Q: What is the target?

A: A UPF0033 domain-containing protein from Rhodobacterales, possibly just one domain of it.

Q: Here is its sequence: MKADDEIDASGLLCPLPVLRLRKKMKCLEKGLVIKIFSDDPAAEIDIPHFCMEGNHKILRKNISENGPGITFYIKKC

And the starting design, a 76-residue minibinder: DEEFEFLAELFKIVYKNFDPSNRRQLAKAVKFIYRALKKRGFSREMIRFVAESYARNNKLFGDEKALKEFIDAVIQ

Backbone model:
């Protein structure tokens, strides 16, 4: 799946990954897709919650198989 | 940027000095965060967003309304 922008939040602890996402989302055009990777377990709570409150759609969620980390593809709605 | 770097350093201190397991301990951590961000000049909106995110990940609340009321009470 292709994304129009991406965030590598590796090594960032809560709430830093969701703050990066929030900042990028403010400038993203409606309908575009942003990819974010985080290796902080808190991102599994923070990012979905942010998307729910902002009415953004999570298109894909990939959990890392051999280490900590999760990738979200999020459509700005 | 400078704002993001400040937050990164602040949360290193928060995680080193706080490990809340109940709401009283969480309130102390949230007050520490609030005071640091207010002194640095962060908006109330940003302080609330940061404090709520931190509190949410401590998993001491069963619903979002209770969490938001707790944060409102702690940061005024």
């Amino acid at each position: 799946m292709k994304a129009d922008d991406e965030i590598d939040a590796s090594g960032l602890l809560c709430p830093l990954p969701v703050l990066r996402l929030r900042k990028k989302m403010k400038c993203l055009e409606k309908g575009l897709v942003i990819k974010i990777f985080s290796d902080d377990p808190a991102a599994e709570i923070d990012i979905p919650h942010f998307c729910m409150e902002g009415n953004h759609k999570i298109l894909r969620k990939n959990i890392s198989e051999n280490g900590p980390g999760i990738t979200f593809y999020i459509k700005k709605c | 940027d400078e704002e993001f770097e400040f937050l990164a350093e602040l949360f290193k201190i928060v995680y080193k000095n706080f490990d809340p397991s109940n709401r009283r301990q969480l309130a102390k951590a949230v007050k520490f965060i609030y005071r640091a961000l207010k002194k640095r000049g962060f908006s109330r909106e940003m302080i609330r967003f940061v404090a709520e995110s931190y509190a949410r990940n401590n998993k001491l609340f069963g619903d979002e309304k209770a969490l938001k009321e707790f944060i409102d009470a702690v940061i005024q």

Where do they meet?

A: At the target's L12–P15 loop and neighbouring helices, where L16, V18, L19, I45 and F50 offer nonpolar surface among R20, R22, K23, D46, H49 and E53. Every structure and outcome here is computed, not measured in an assay.

Q: The first mutant is Q25K, replacing a helix 2 glutamine with no steady target contact. How does it fare?

A: It underperforms the starting design in silico by a wide margin and cannot be placed reliably on the target. The contacts do not explain why. The start remains the working design.

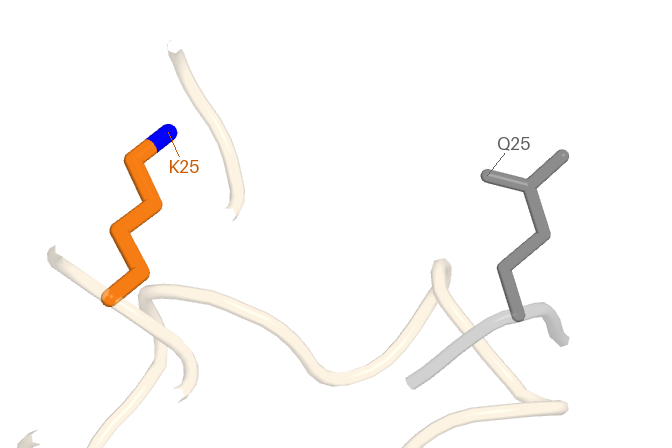
Q25K overlaid on the earlier pose, with old side chain gray, new orange, and no target residue (otherwise blue) close enough to draw. Dashes in these pictures mark polar contacts in a single prediction; the text counts only contacts that most of the models share.

Q: What about D1L/R56M? D1 forms a salt bridge with target K23, and helix 3's R56 lies against target I45 and H49.

A: This pair badly underperforms in silico, with no dependable pose. Losing two charged interface groups may be responsible, though their effects cannot be separated.

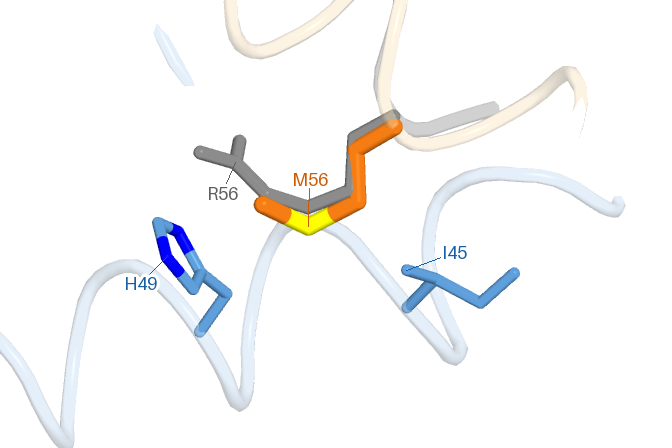
R56M with target I45 and H49.

Q: L7K/A8R/F11Q changes helix 1. L7 grazes target L16 and L19, A8 grazes L16, and F11 covers P15.

A: In silico it falls far short of the working design, and its placement is uncertain. Three polar side chains probably suit this greasy patch poorly.

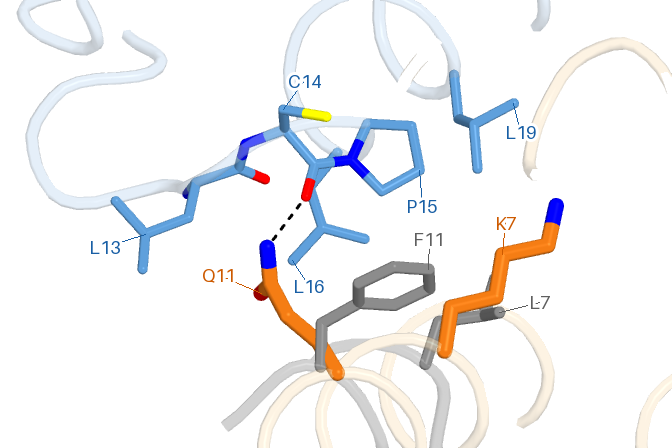
F11Q and L7K beside target L13, C14, P15, L16 and L19.

Q: In Y54M/E64Y, Y54 just reaches target C14, while helix 4's E64 hydrogen-bonds to target H49, near the like-charged E53.

A: The mutant underperforms in silico. M54 still skims C14, and Y64 rests on target H49 and M52 without the hydrogen bond. Losing that bond may matter, although binder R56 gains polar links to target D46 and H49.

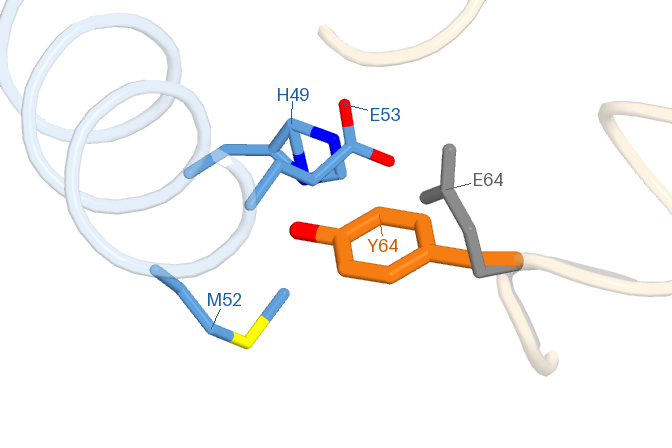
E64Y with target H49, M52 and E53.

Q: And D1S/N57S/K59R? D1 pairs with target K23, N57 touches target C14 and A42 and hydrogen-bonds to D46, and the loop residue K59 brushes target I45.

A: It outperforms the start in silico and becomes the working design. S1 only grazes K23, S57 keeps just C14, and R59 settles against I45. Arginine's broad end may cover that isoleucine better, but no replacement is isolated. The lost salt bridge and hydrogen bond appear dispensable here.

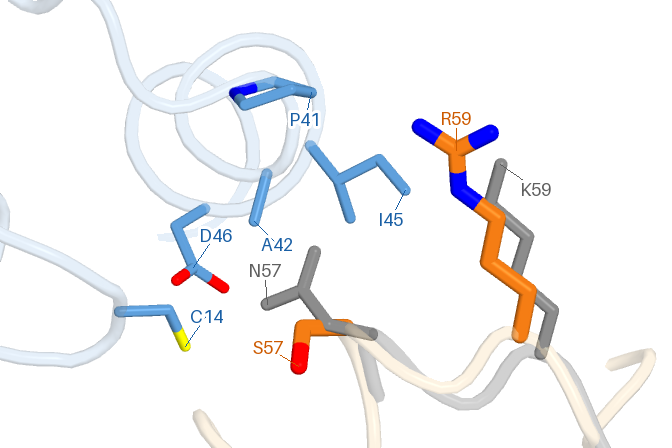
N57S and K59R near target C14, P41, A42, I45 and D46.

Q: Next is L7E/E45Q/E64Q. L7 skims target L16 and L19, E45 in helix 3 pairs with target R22, and E64 hydrogen-bonds to target H49.

A: The working design outperforms it in silico. Binder E7 and E3 form salt bridges with target K23, but Q45 loses R22, Q64 touches H49 without bonding, and binder F4 leaves target L16. The new ion pairs apparently cannot repay those losses.

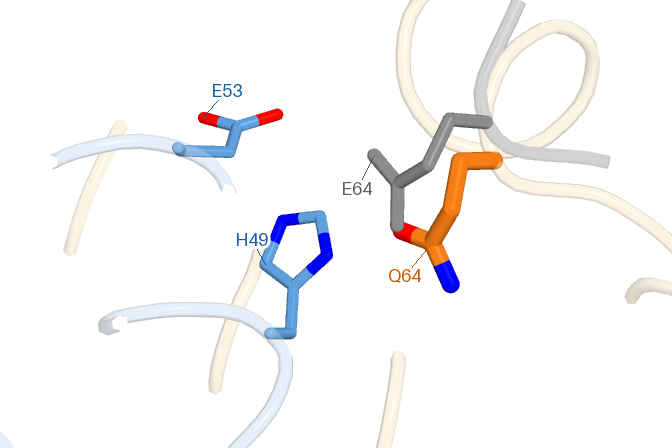
E64Q with target H49 and E53.

Q: What does Y54N do alone, given how lightly the tyrosine touches target C14?

A: It underperforms heavily in silico, leaving no trustworthy pose. So light a contact hardly explains this; perhaps the tyrosine supports the binder's own fold.

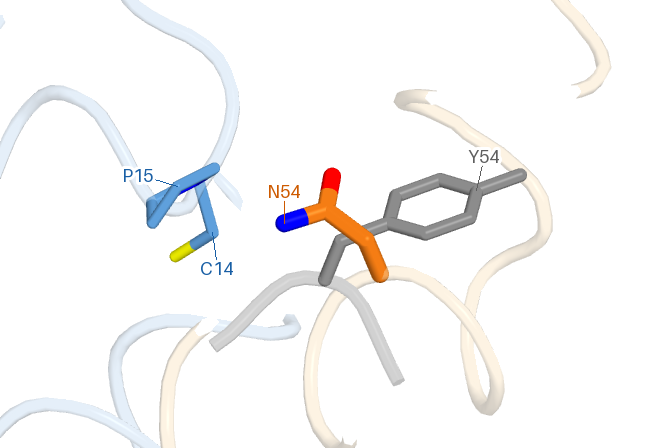
Y54N near target C14 and P15.

Q: L7Q/F49L alters the marginal L7 and helix 3's F49, which nestles among target V18, L19, R22 and F50.

A: The result is a large underperformance in silico. Q7 still grazes target L16 and L19, but L49 retains only R22. Binder E45 loses its salt bridge, and binder E52 approaches the like-charged target E53. Leucine is probably too small to fill the ring's place.

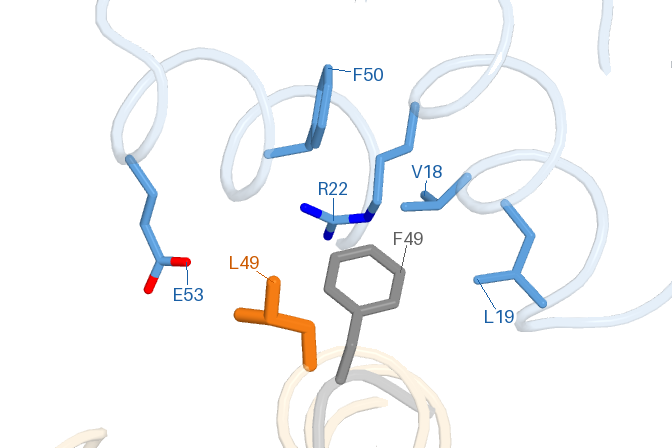
F49L with target V18, L19, R22, F50 and E53.

Q: How about L7A/E64D? It shortens both L7, at the edge of target L16 and L19, and E64, bonded to target H49.

A: This mutant outperforms the working design in silico and takes its place. A7 and D64 keep their predecessors' contacts. Binder F4, A8 and M46 gain target L19, L16 and R22 respectively, while binder V50 loses L19. The helices may seat more snugly, through either replacement or both.

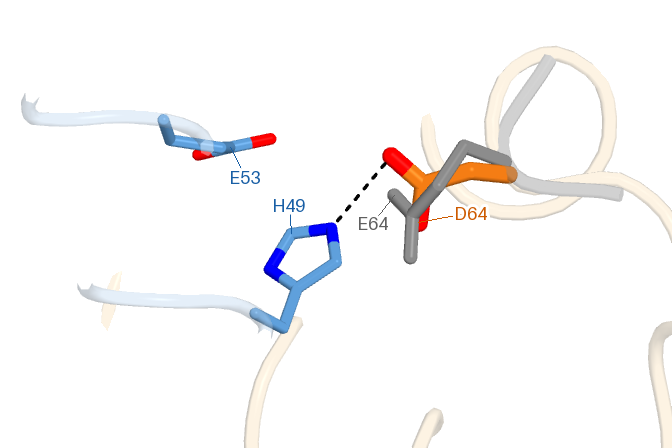
E64D with target H49 and E53.

Q: F4Y/Y54F adds one hydroxyl and removes another. Helix 1's F4 lies against target L12, L16, L19 and R20; Y54 brushes target C14.

A: It drops far below the working design in silico, with no credible placement. A hydroxyl may be unwelcome among the leucines, or the one at 54 may be needed, since every mutant lacking it underperforms.

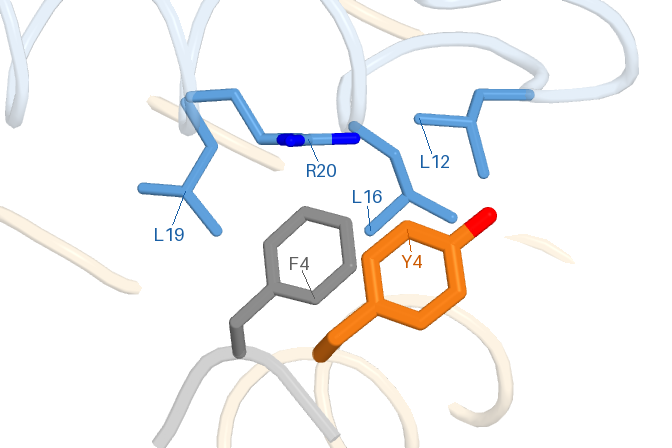
F4Y overlaid on the earlier pose, with target L12, L16, L19 and R20.

Q: And F11M, replacing the ring over target P15?

A: It underperforms in silico. M11 reaches both P15 and target L16, and binder V50 gains P15, but binder M46 loses target R22. A flat ring probably fits proline better than a flexible chain does.

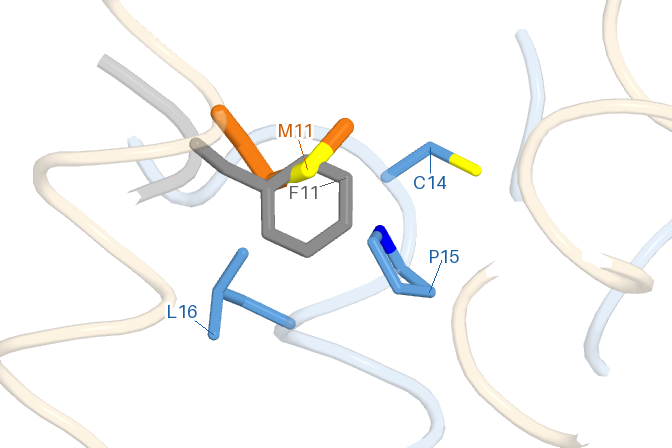
F11M with target C14, P15 and L16.

Q: S53T adds a methyl group in helix 3, where the serine touches target P15 and hydrogen-bonds to target D46.

A: Threonine outperforms serine in silico, so it joins the working design. T53 fits against target P15, V18 and D46 without the hydrogen bond, and binder E52 no longer sits near target E53. The methyl probably fills a small nonpolar gap.

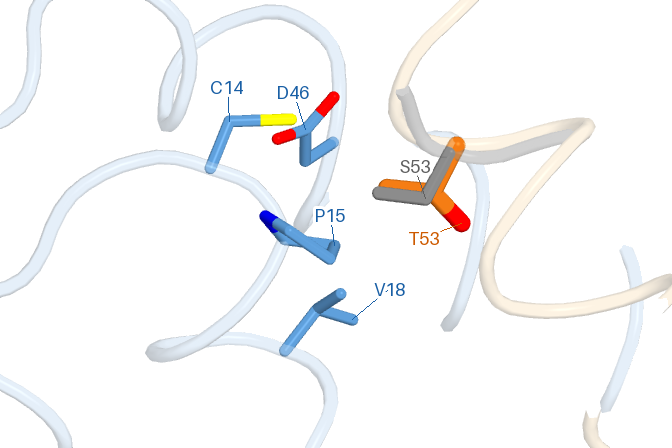
S53T with target C14, P15, V18 and D46.

Q: Consider S57H/R59K/L67V. S57 touches target C14, R59 leans on target I45, and helix 4's L67 has no steady target contact.

A: The combination underperforms in silico. H57 adds target A42, I45 and a hydrogen bond to D46, but K59 and V67 make no steady contact. Binder T53 loses target V18, and binder R56 loses I45. The bulkier histidine may displace its neighbours, or the arginine may be missed.

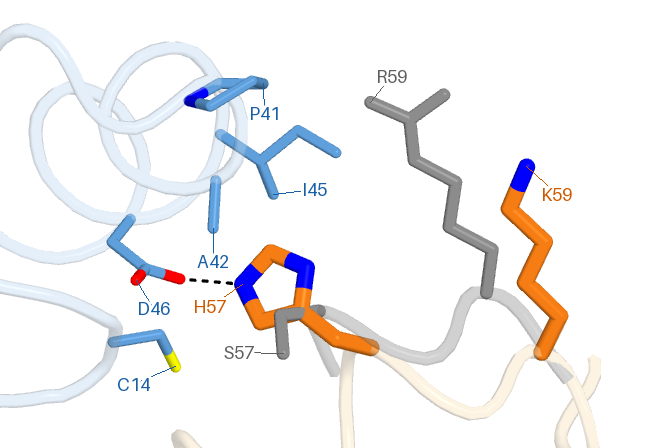
S57H and R59K near target C14, P41, A42, I45 and D46.

Q: What of E45Q/T53H/K68Y? E45 and helix 4's K68 form salt bridges with target R22 and E53, and T53 meets target P15, V18 and D46.

A: In silico it underperforms severely, and no pose is convincing. Two bridging charges disappear, and histidine may crowd the threonine's niche; any of these could contribute.

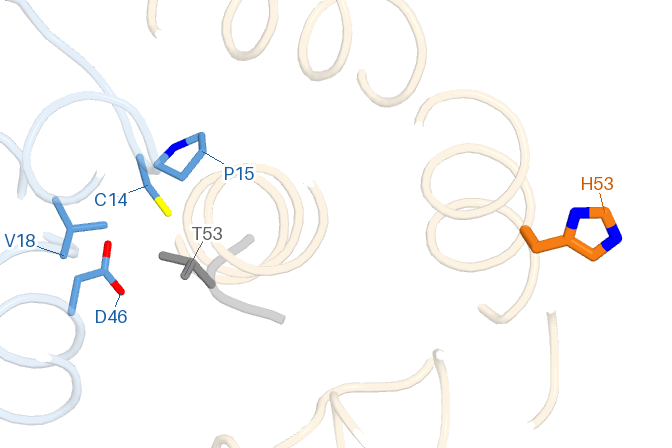
T53H overlaid on the earlier pose, with target C14, P15, V18 and D46.

Q: E45D/T53S/D64E shortens the partner of target R22 and restores two starting residues, where T53 touches target P15, V18 and D46, and D64 bonds to target H49.

A: The working design outperforms this one in silico. D45 seems too short to hold R22, S53 gives up V18 while regaining its D46 hydrogen bond, and E64 keeps H49. A new salt bridge from binder R56 to D46 apparently does not compensate.

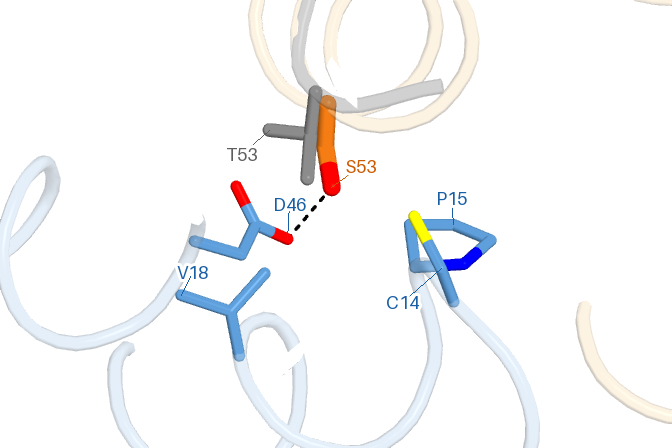
T53S with target C14, P15, V18 and D46.

Q: And F4E, where the ring sits against target L12, L16 and R20?

A: It underperforms drastically in silico and has no reliable pose. Glutamate could in principle pair with R20, but losing the ring and putting charge beside leucines probably costs much more.

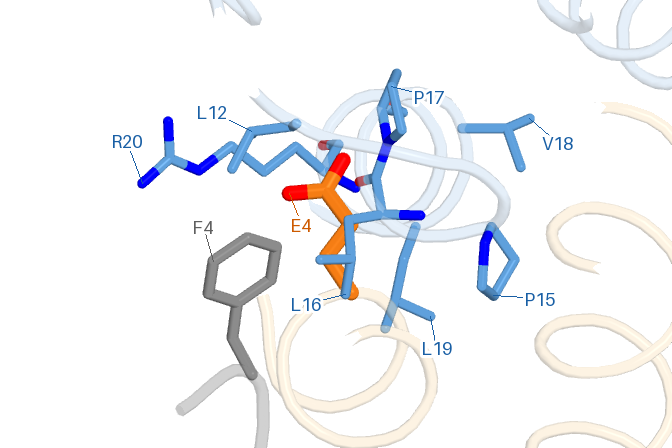
F4E overlaid on the earlier pose, with target L12 and P15 through R20.

Q: Which design is best overall?

A: The one carrying D1S/L7A/S53T/N57S/K59R/E64D, which far outperforms the start in silico and has a confidently predicted interface: SEEFEFAAELFKIVYKNFDPSNRRQLAKAVKFIYRALKKRGFSREMIRFVAETYARSNRLFGDDKALKEFIDAVIQ

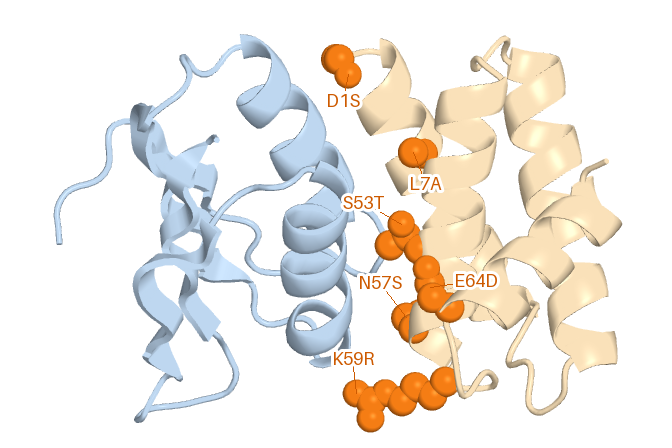
The final complex, target pale blue and binder pale orange, with side chains that differ from the start as orange spheres.

Q: What does this target want from a binder?

A: The predictions favor aromatic rings on its nonpolar surface: binder F4 against target L12, L16 and R20, F11 over P15, and F49 among V18, L19, R22 and F50. Binder Y15, never varied, hydrogen-bonds to the target's C14 backbone. Small side chains suit binder positions 7, 8 and 57, and threonine suits 53.

Around that core, they favor binder E45 pairing with target R22, D64 bonding to H49, K68 pairing with E53, and R56 and R59 covering I45, although these were varied only in combinations.

They disfavor charge against the target's leucines, replacing the binder's phenylalanines, and trading nonpolar contact for extra polar bonds. Binder Q25 and Y54 also seem best left alone, despite making little or no target contact.